Engineer: The target is a DUF4279 domain-containing protein from Actinoplanes, possibly just one domain of it: MTEDSPPAYIEAGCEQRAYLYVQRDYDPAGSPPYSAADEEQLAFDPQAVTELVGLTPTHAWRRGDVSHGGKRPPKRHSTWSYEPSDYTETFDTESVVTALLDEIEPYGEGLARARTQLGMRAGIMVVIWMRAGRYPDGEITTATVVISYRADTLQRLARLGLALVHDQYLELPDDLDDAGKG

The starting design is a 64-residue minibinder: MINNGIKVITRKKLKKLQEYIEALENDEELDEEEKKELESLIDELKEMGAKDILEDVLTVARKI

Predicted complex (target, then binder):
């Protein structure tokens, strides 16, 4: 197998990260992009969330905030999220979720206060990047994630009042658009 | 309308998007062809429902 003749070998992989989010308990009538009125209804003060939850977020800003540099448009959405770890190279979705649950579980009463006093809802977002592989003969391989959770993990999520959302991506190798040497 | 299925994108498109966002963060002006390409990439992300990536694009540079 030589690098000059066939496309290079590309190993399939998967990386995942998860974060806790808190947002307004409000569902706009339409679909994105939302109207300015709906975006205002979604707005909140992330500091108020921090005070009730008792957990310092990793990412927090208010609708209208200006990012570093000052050249970007103001933030369109208020954000409060806690993401203690970056991507982990794994196919094991549950392990990423349970690691986050271990960190946030002590704040369950604070999360409940945010729900009831600020009209918020909370959940765990799991961001999954699957990377397709390619054998030298051009055969494409994918190692798709089998997303599964034990009953006790689901029970932990339910006790905390957390939604669970998966945002899944498949990254294709560059040379798929241009037939490789086979 | 937004499909919550697996969102498929090429490495080339991701890399190009990152380059444009980094350029804008460095106060570099995109020419008309680059602006058109960035708008097309953003429209594609919107259509596939890539909310987390789109939030990063509009407010914070995405790093890979």
């Amino acid at each position: 197998m030589t690098e000059d003749s066939p496309p290079a070998y590309i190993e399939a992989g998967c990386e995942q990260r998860a974060y806790l989010y808190v947002q307004r308990d409000y569902d706009p009538a339409g679909s994105p992009p939302y109207s300015a009125a709906d975006e205002e209804q979604l707005a909140f003060d992330p500091q108020a969330v921090t005070e009730l939850v008792g957990l310092t977020p990793t990412h927090a800003w208010r609708r209208g905030d200006v990012s570093h540099g000052g050249k970007r448009p103001p933030k369109r959405h208020s954000t409060w999220s806690y993401e203690p770890s970056d991507y982990t190279e794994t196919f094991d979705t549950e392990s990423v979720v349970t690691a986050l649950l271990d960190e946030i579980e002590p704040y369950g009463e604070g999360l409940a206060r945010a729900r009831t006093q600020l009209g918020m809802r909370a959940g765990i977002m799991v961001v999954i990047w699957m990377r397709a592989g390619r054998y030298p003969d051009g055969e494409i391989t994918t190692a798709t994630v089998v997303i599964s959770y034990r009953a006790d993990t689901l029970q932990r999520l339910a006790r905390l009042g957390l939604a669970l959302v998966h945002d899944q991506y498949l990254e294709l190798p560059d040379d798929l658009d241009d037939a490789g040497k086979g | 309308m937004i499909n919550n299925g697996i969102k498929v994108i090429t490495r080339k498109k991701l890399k190009k998007l990152q380059e444009y966002i980094e350029a804008l963060e460095n106060d570099e002006e995109l020419d008309e062809e680059e602006k058109k390409e960035l708008e097309s990439l953003i429209d594609e992300l919107k259509e596939m429902g890539a909310k987390d990536i789109l939030e990063d694009v509009l407010t914070v540079a995405r790093k890979i």

Where does it sit?

Analyst: Its short strand pairs with a target strand, forming backbone hydrogen bonds to the target's Gln168, Leu170 and Leu172. Binder helices cover the target's Trp129 and Tyr169. All structures and binding effects here come from computation, not measurement.

Engineer: Taking that as the baseline, does putting glutamine in place of the binder's Met48 and glutamate in place of Thr59 hurt predicted binding?

Analyst: No, it helps, and both edits stay. Position 48 has no steady target contact either way. Thr59, in the third helix, has none either, but Glu59 lies against the target's Lys75 and Arg76 and hydrogen-bonds to the Arg76 backbone. An acid plausibly suits that basic loop, though neither edit is tested alone.

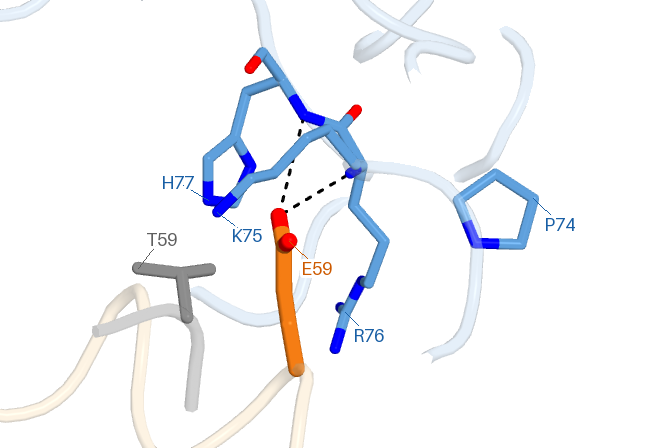
Glutamate in place of Thr59 near the target's Lys75 and Arg76, with the old binder overlaid on the new pose, the old side chain gray, the new one orange and target residues blue. Throughout, dashed lines are the polar contacts of just the one model drawn; the text counts only contacts that most of the models share.

Engineer: With serine in place of Ile6 and glutamine in place of Asp52, does the binder bind more or less avidly?

Analyst: Less avidly, by the prediction. Ile6, just before the binder's strand, rests against the target's Met130, Gln168, Tyr169 and Leu170. Serine keeps only Gln168, adding a hydrogen bond there. Gln52, in the third helix, hydrogen-bonds to the target's Tyr19, which Asp52 only grazes. The new polar bonds may not repay the lost hydrophobic contact.

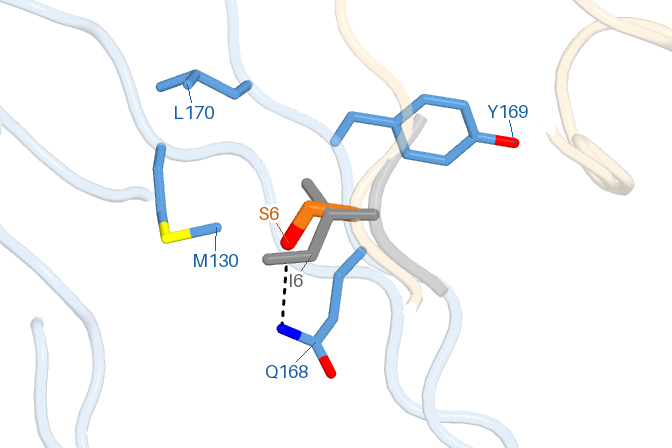
Serine in place of Ile6, with the target's Met130, Gln168, Tyr169 and Leu170.

Engineer: Pick the word for binding with valine in place of Ala61: stronger or weaker?

Analyst: Stronger, as modelled, so Val61 joins the baseline. In the binder's tail, it just brushes the target's Pro73 and Arg76, where alanine has no steady contact. The benefit may be indirect. The binder's Arg62 no longer sits near the like charge of Arg76, and its Asp52 gains a salt bridge to the target's Arg17, contact with Val127 and a backbone hydrogen bond to Asp167.

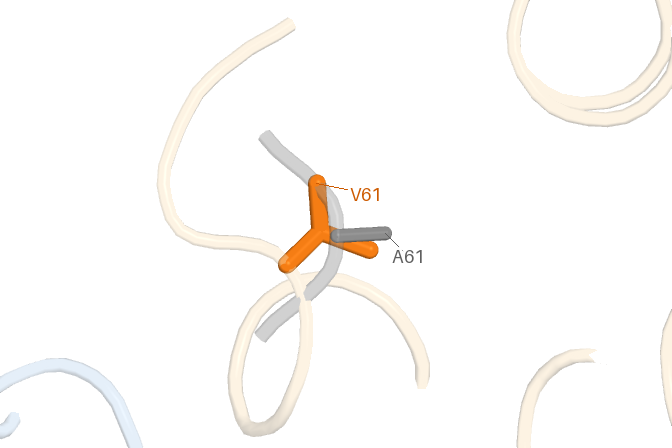
Valine in place of Ala61, with no target residue close enough to draw.

Engineer: Would you expect tryptophan in place of Asp52 to loosen the binder's hold?

Analyst: Yes, the predicted hold loosens. Tryptophan gives up the salt bridge to the target's Arg17, the Val127 contact and backbone bonds to Asp167 and Tyr169, and only skims Val165 and Asp167. The pose shifts, suggesting that a bulky neutral ring fits poorly here.

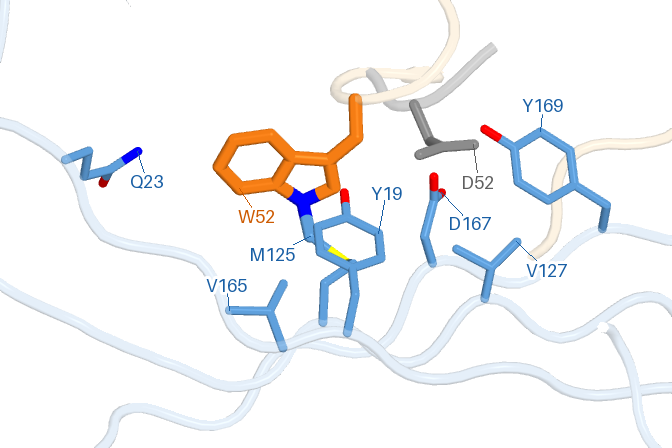
Tryptophan in place of Asp52, with target residues including Tyr19, Val127, Val165 and Asp167.

Engineer: Does the variant with serine in place of Glu25 and glutamate in place of Asp52 outperform the baseline?

Analyst: No, it is predicted to underperform. Glu25, in the first helix, lies against the target's Arg72 and bonds to it through the backbone, whereas serine hardly reaches it. Glu52 keeps aspartate's interactions and adds others, including a hydrogen bond to the target's Tyr19, but brings its charge close to Asp167. Repulsion could contribute, though either edit might be responsible.

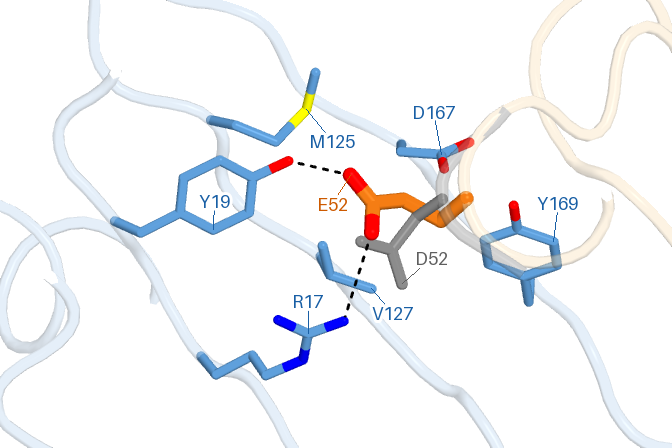
Glutamate in place of Asp52, with target residues including Arg17, Tyr19 and Asp167.

Engineer: Does tryptophan in place of Leu14 hurt binding?

Analyst: Yes, predicted binding suffers badly. From the first helix, Leu14 meets the target's Trp129 and Glu171, while tryptophan keeps only Trp129. Elsewhere, the binder's Arg62 loses its bond to the target's Lys71 and approaches Arg76 again. The ring is probably too large to let the binder seat as before.

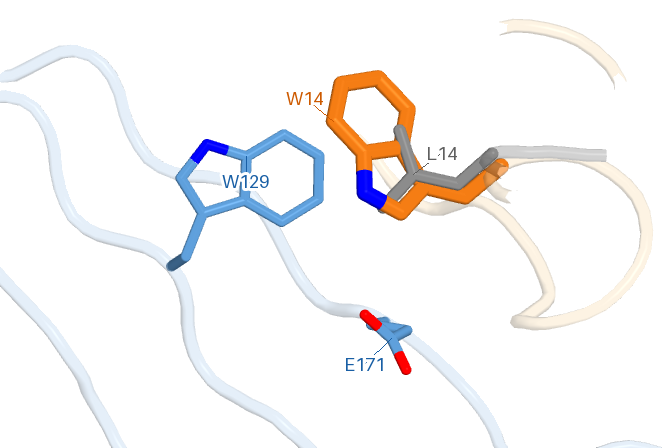
Tryptophan in place of Leu14, with the target's Trp129 and Glu171.

Engineer: After glutamate in place of Gly49 and tryptophan in place of Arg62, is binding more or less avid?

Analyst: Far less avid, the prediction says. Gly49, in a binder loop, makes a backbone hydrogen bond to the target's Ser31. Arg62 bonds to the backbone of the target's Gly70 and Lys71 and lies against Pro73. Neither replacement holds a steady contact, the pose moves, and Asp52 loses its salt bridge. The loop may need glycine's flexibility and the tail arginine's hydrogen-bond donors, but the effects cannot be separated.

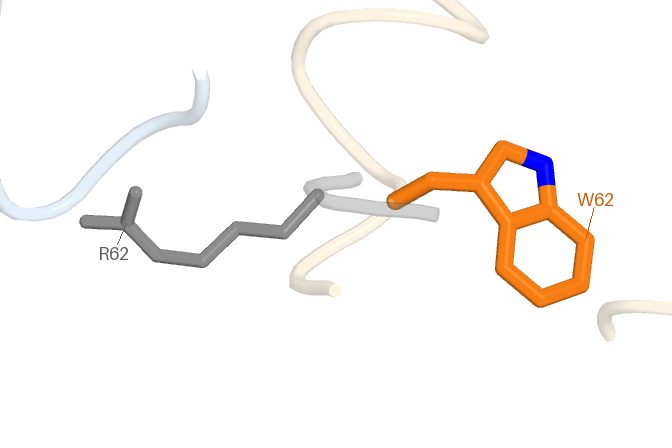
Tryptophan in place of Arg62, with the old binder overlaid on the new pose and no target residue close enough to draw.

Engineer: Stronger or weaker with lysine in place of Val60?

Analyst: Much weaker, as computed. Val60, late in the third helix, nestles against the target's Arg72. Lysine finds no lasting contact, and the binder shifts. A positive charge is likely unwelcome beside this basic target loop.

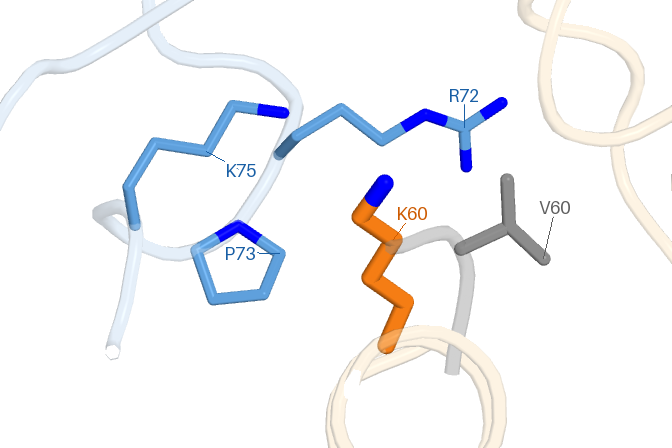
Lysine in place of Val60, with the target's Arg72, Pro73 and Lys75.

Engineer: Would you expect methionine in place of Ile6 and alanine in place of Leu14 to loosen the hold?

Analyst: Yes, the modelled hold loosens greatly. Both replacements keep their target neighbours, so those contacts alone don't explain it. The pose shifts, however, and the binder's Arg11 loses contact with the target's Glu171. Alanine may underfill the space that tryptophan seems to crowd, though methionine could share the blame.

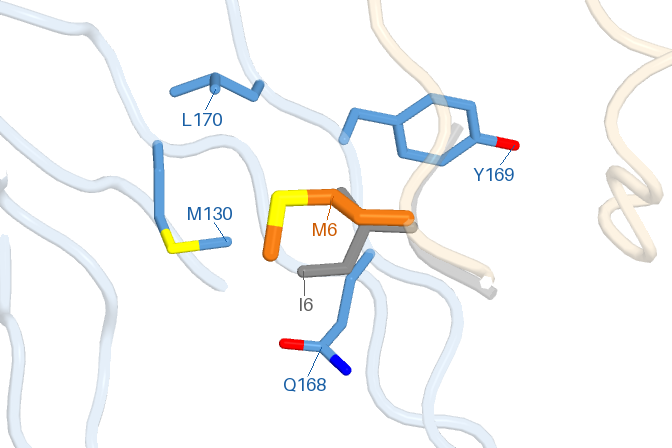
Methionine in place of Ile6, with the target's Met130, Gln168, Tyr169 and Leu170.

Engineer: Does the variant with isoleucine in place of Lys46 and lysine in place of Arg62 beat the baseline?

Analyst: No, its predicted binding falls short. Lys46, in the second helix, leans on the target's Pro33, while isoleucine only grazes Pro32 and Pro33. Lys62 stays against the target's Pro73 but loses the bonds to Gly70 and Lys71. Positive charge alone apparently cannot reproduce the bonding of arginine's branched tip, although either edit may cause the decline.

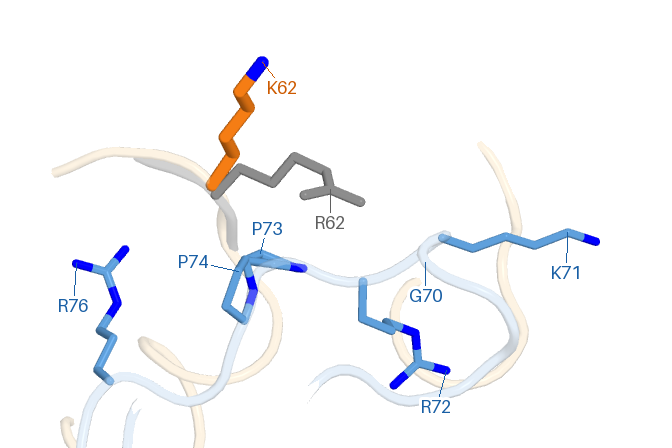
Lysine in place of Arg62, with the target's loop including Gly70, Lys71 and Pro73.

Engineer: Does isoleucine in place of Lys7 hurt binding?

Analyst: Yes, in the prediction it does. The strand keeps its backbone bonds to the target's Gln168 and Leu170, and its contact with Tyr169. It loses the salt bridge to Asp167, and the binder's Asp52 loses its own to Arg17. Lysine may help by balancing acids that sit close together.

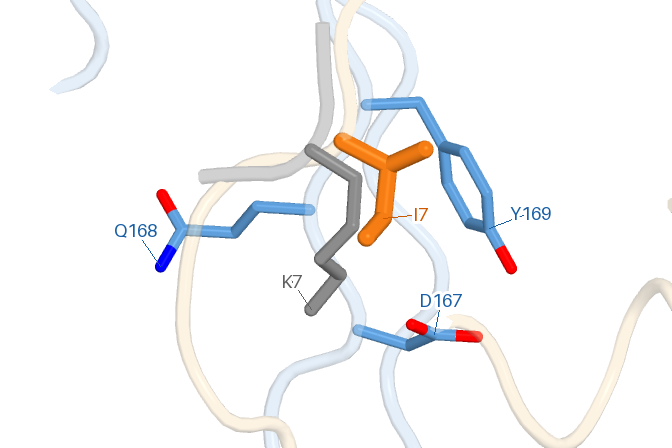
Isoleucine in place of Lys7, with the target's Asp167, Gln168 and Tyr169.

Engineer: With tyrosine in place of both Lys51 and Glu59, does it bind more or less avidly?

Analyst: Less avidly, it seems from the model. In the baseline, Lys51 in the third helix makes a backbone bond to the target's Tyr169, and Glu59 forms a salt bridge with Lys75. Neither tyrosine keeps a steady contact, and in the shifted pose Asp52 loses several interactions. Long charged side chains may suit these positions better than rings.

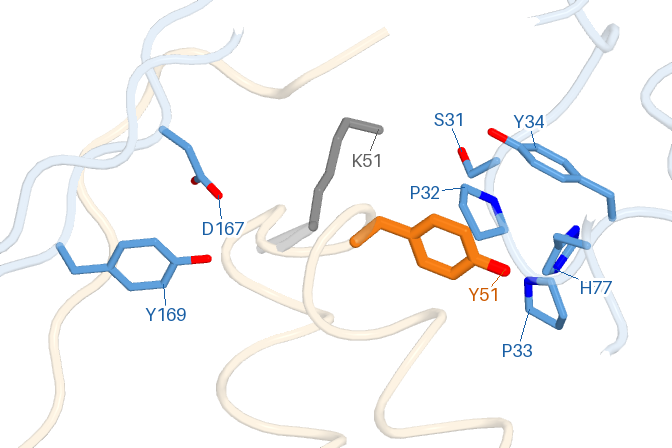
Tyrosine in place of Lys51, with target residues including Ser31, Pro32, Tyr34 and Tyr169.

Engineer: Pick the word for glutamate in place of Ile6: stronger or weaker?

Analyst: Weaker, by a large predicted margin. Glutamate still meets the target's Met130 and Gln168 but loses Tyr169 and Leu170. This lone edit suggests that the largely hydrophobic patch tolerates a charge poorly.

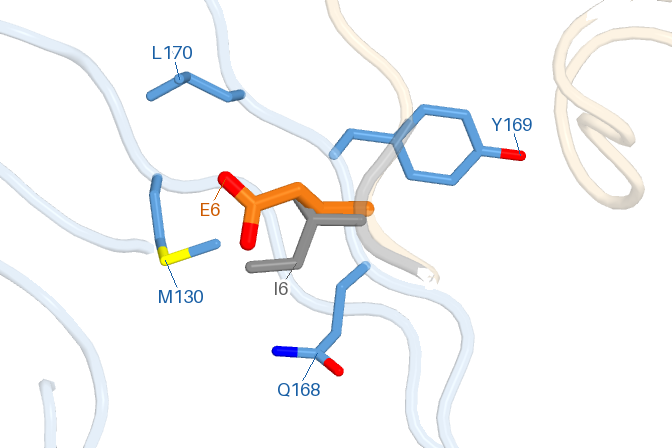
Glutamate in place of Ile6, with the target's Met130, Gln168, Tyr169 and Leu170.

Engineer: Would you expect serine in place of Glu25 and arginine in place of Lys51 to loosen the hold?

Analyst: No, the computed hold tightens, and both edits enter the baseline. Ser25 again has only faint contact with the target's Arg72, and Arg51 keeps lysine's backbone bond to Tyr169, so the contacts don't explain the gain. Serine's presence here does hint that Glu52 was the liability in their earlier pairing.

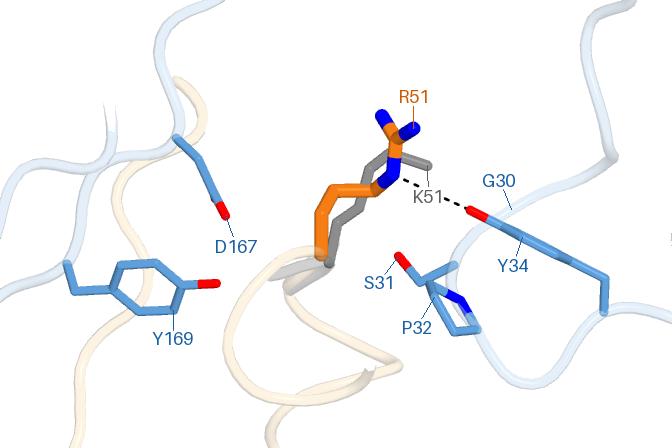
Arginine in place of Lys51, with target residues including Ser31, Tyr34, Asp167 and Tyr169.

Engineer: Does the variant with phenylalanine in place of Ile6 and histidine in place of Val61 outperform the baseline?

Analyst: No, it is predicted to do far worse. Phenylalanine keeps the target's Met130 and Gln168 but loses Tyr169 and Leu170, so shape may matter alongside hydrophobicity. His61 brushes the target's Pro73 but no longer Arg76, and the binder's Lys46 loses its bonds to the backbone of Ser31, Pro32 and Pro33. Neither edit is isolated.

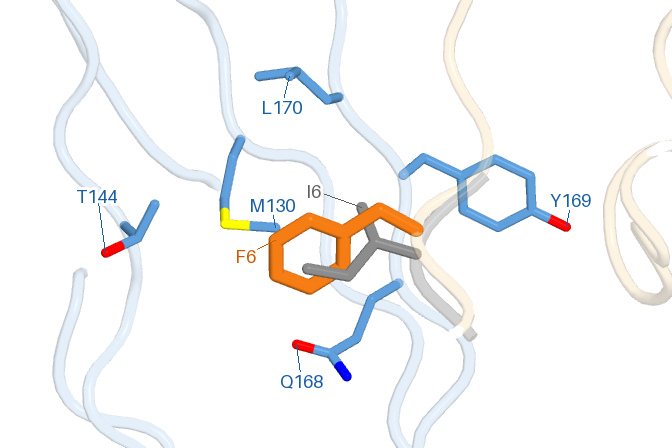
Phenylalanine in place of Ile6, with target residues including Met130, Gln168, Tyr169 and Leu170.

Engineer: Which design comes out best overall?

Analyst: The one carrying Ser25, Gln48, Arg51, Glu59 and Val61. Its modelled interface is confident, and it is predicted to bind far better than the start: MINNGIKVITRKKLKKLQEYIEALSNDEELDEEEKKELESLIDELKEQGARDILEDVLEVVRKI

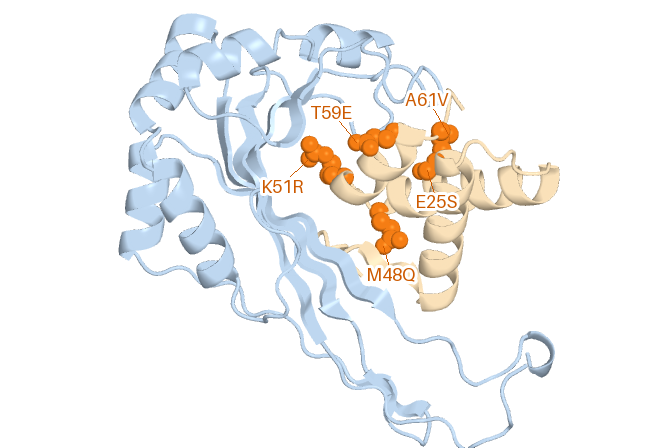
The final complex, with the target pale blue, the binder pale orange and side chains that differ from the start as orange spheres.

Engineer: What does this target want from a binder?

Analyst: The predictions favor a strand, binder residues 7 to 9, paired with the target's Gln168 to Leu172. Around it they favor medium aliphatic side chains: Ile6 against the target's Met130 and Leu170, and Ile9, Leu14 and Ile53 against Trp129. The binder's Lys7 and short, acidic Asp52 complement the target's Asp167 and Arg17, respectively.

They also favor holding both target loops. The binder's Lys46 and Gly49 engage Ser31 to Pro33, while its Val60 and Arg62 meet Gly70 to Pro73. Valine is preferred to alanine at 61, and the case for Glu59 and Arg51 rests on paired edits.

The things to avoid are tryptophan at binder positions 14 or 52, an acid at 6, a positive charge at 60, and losing the salt bridge at 7.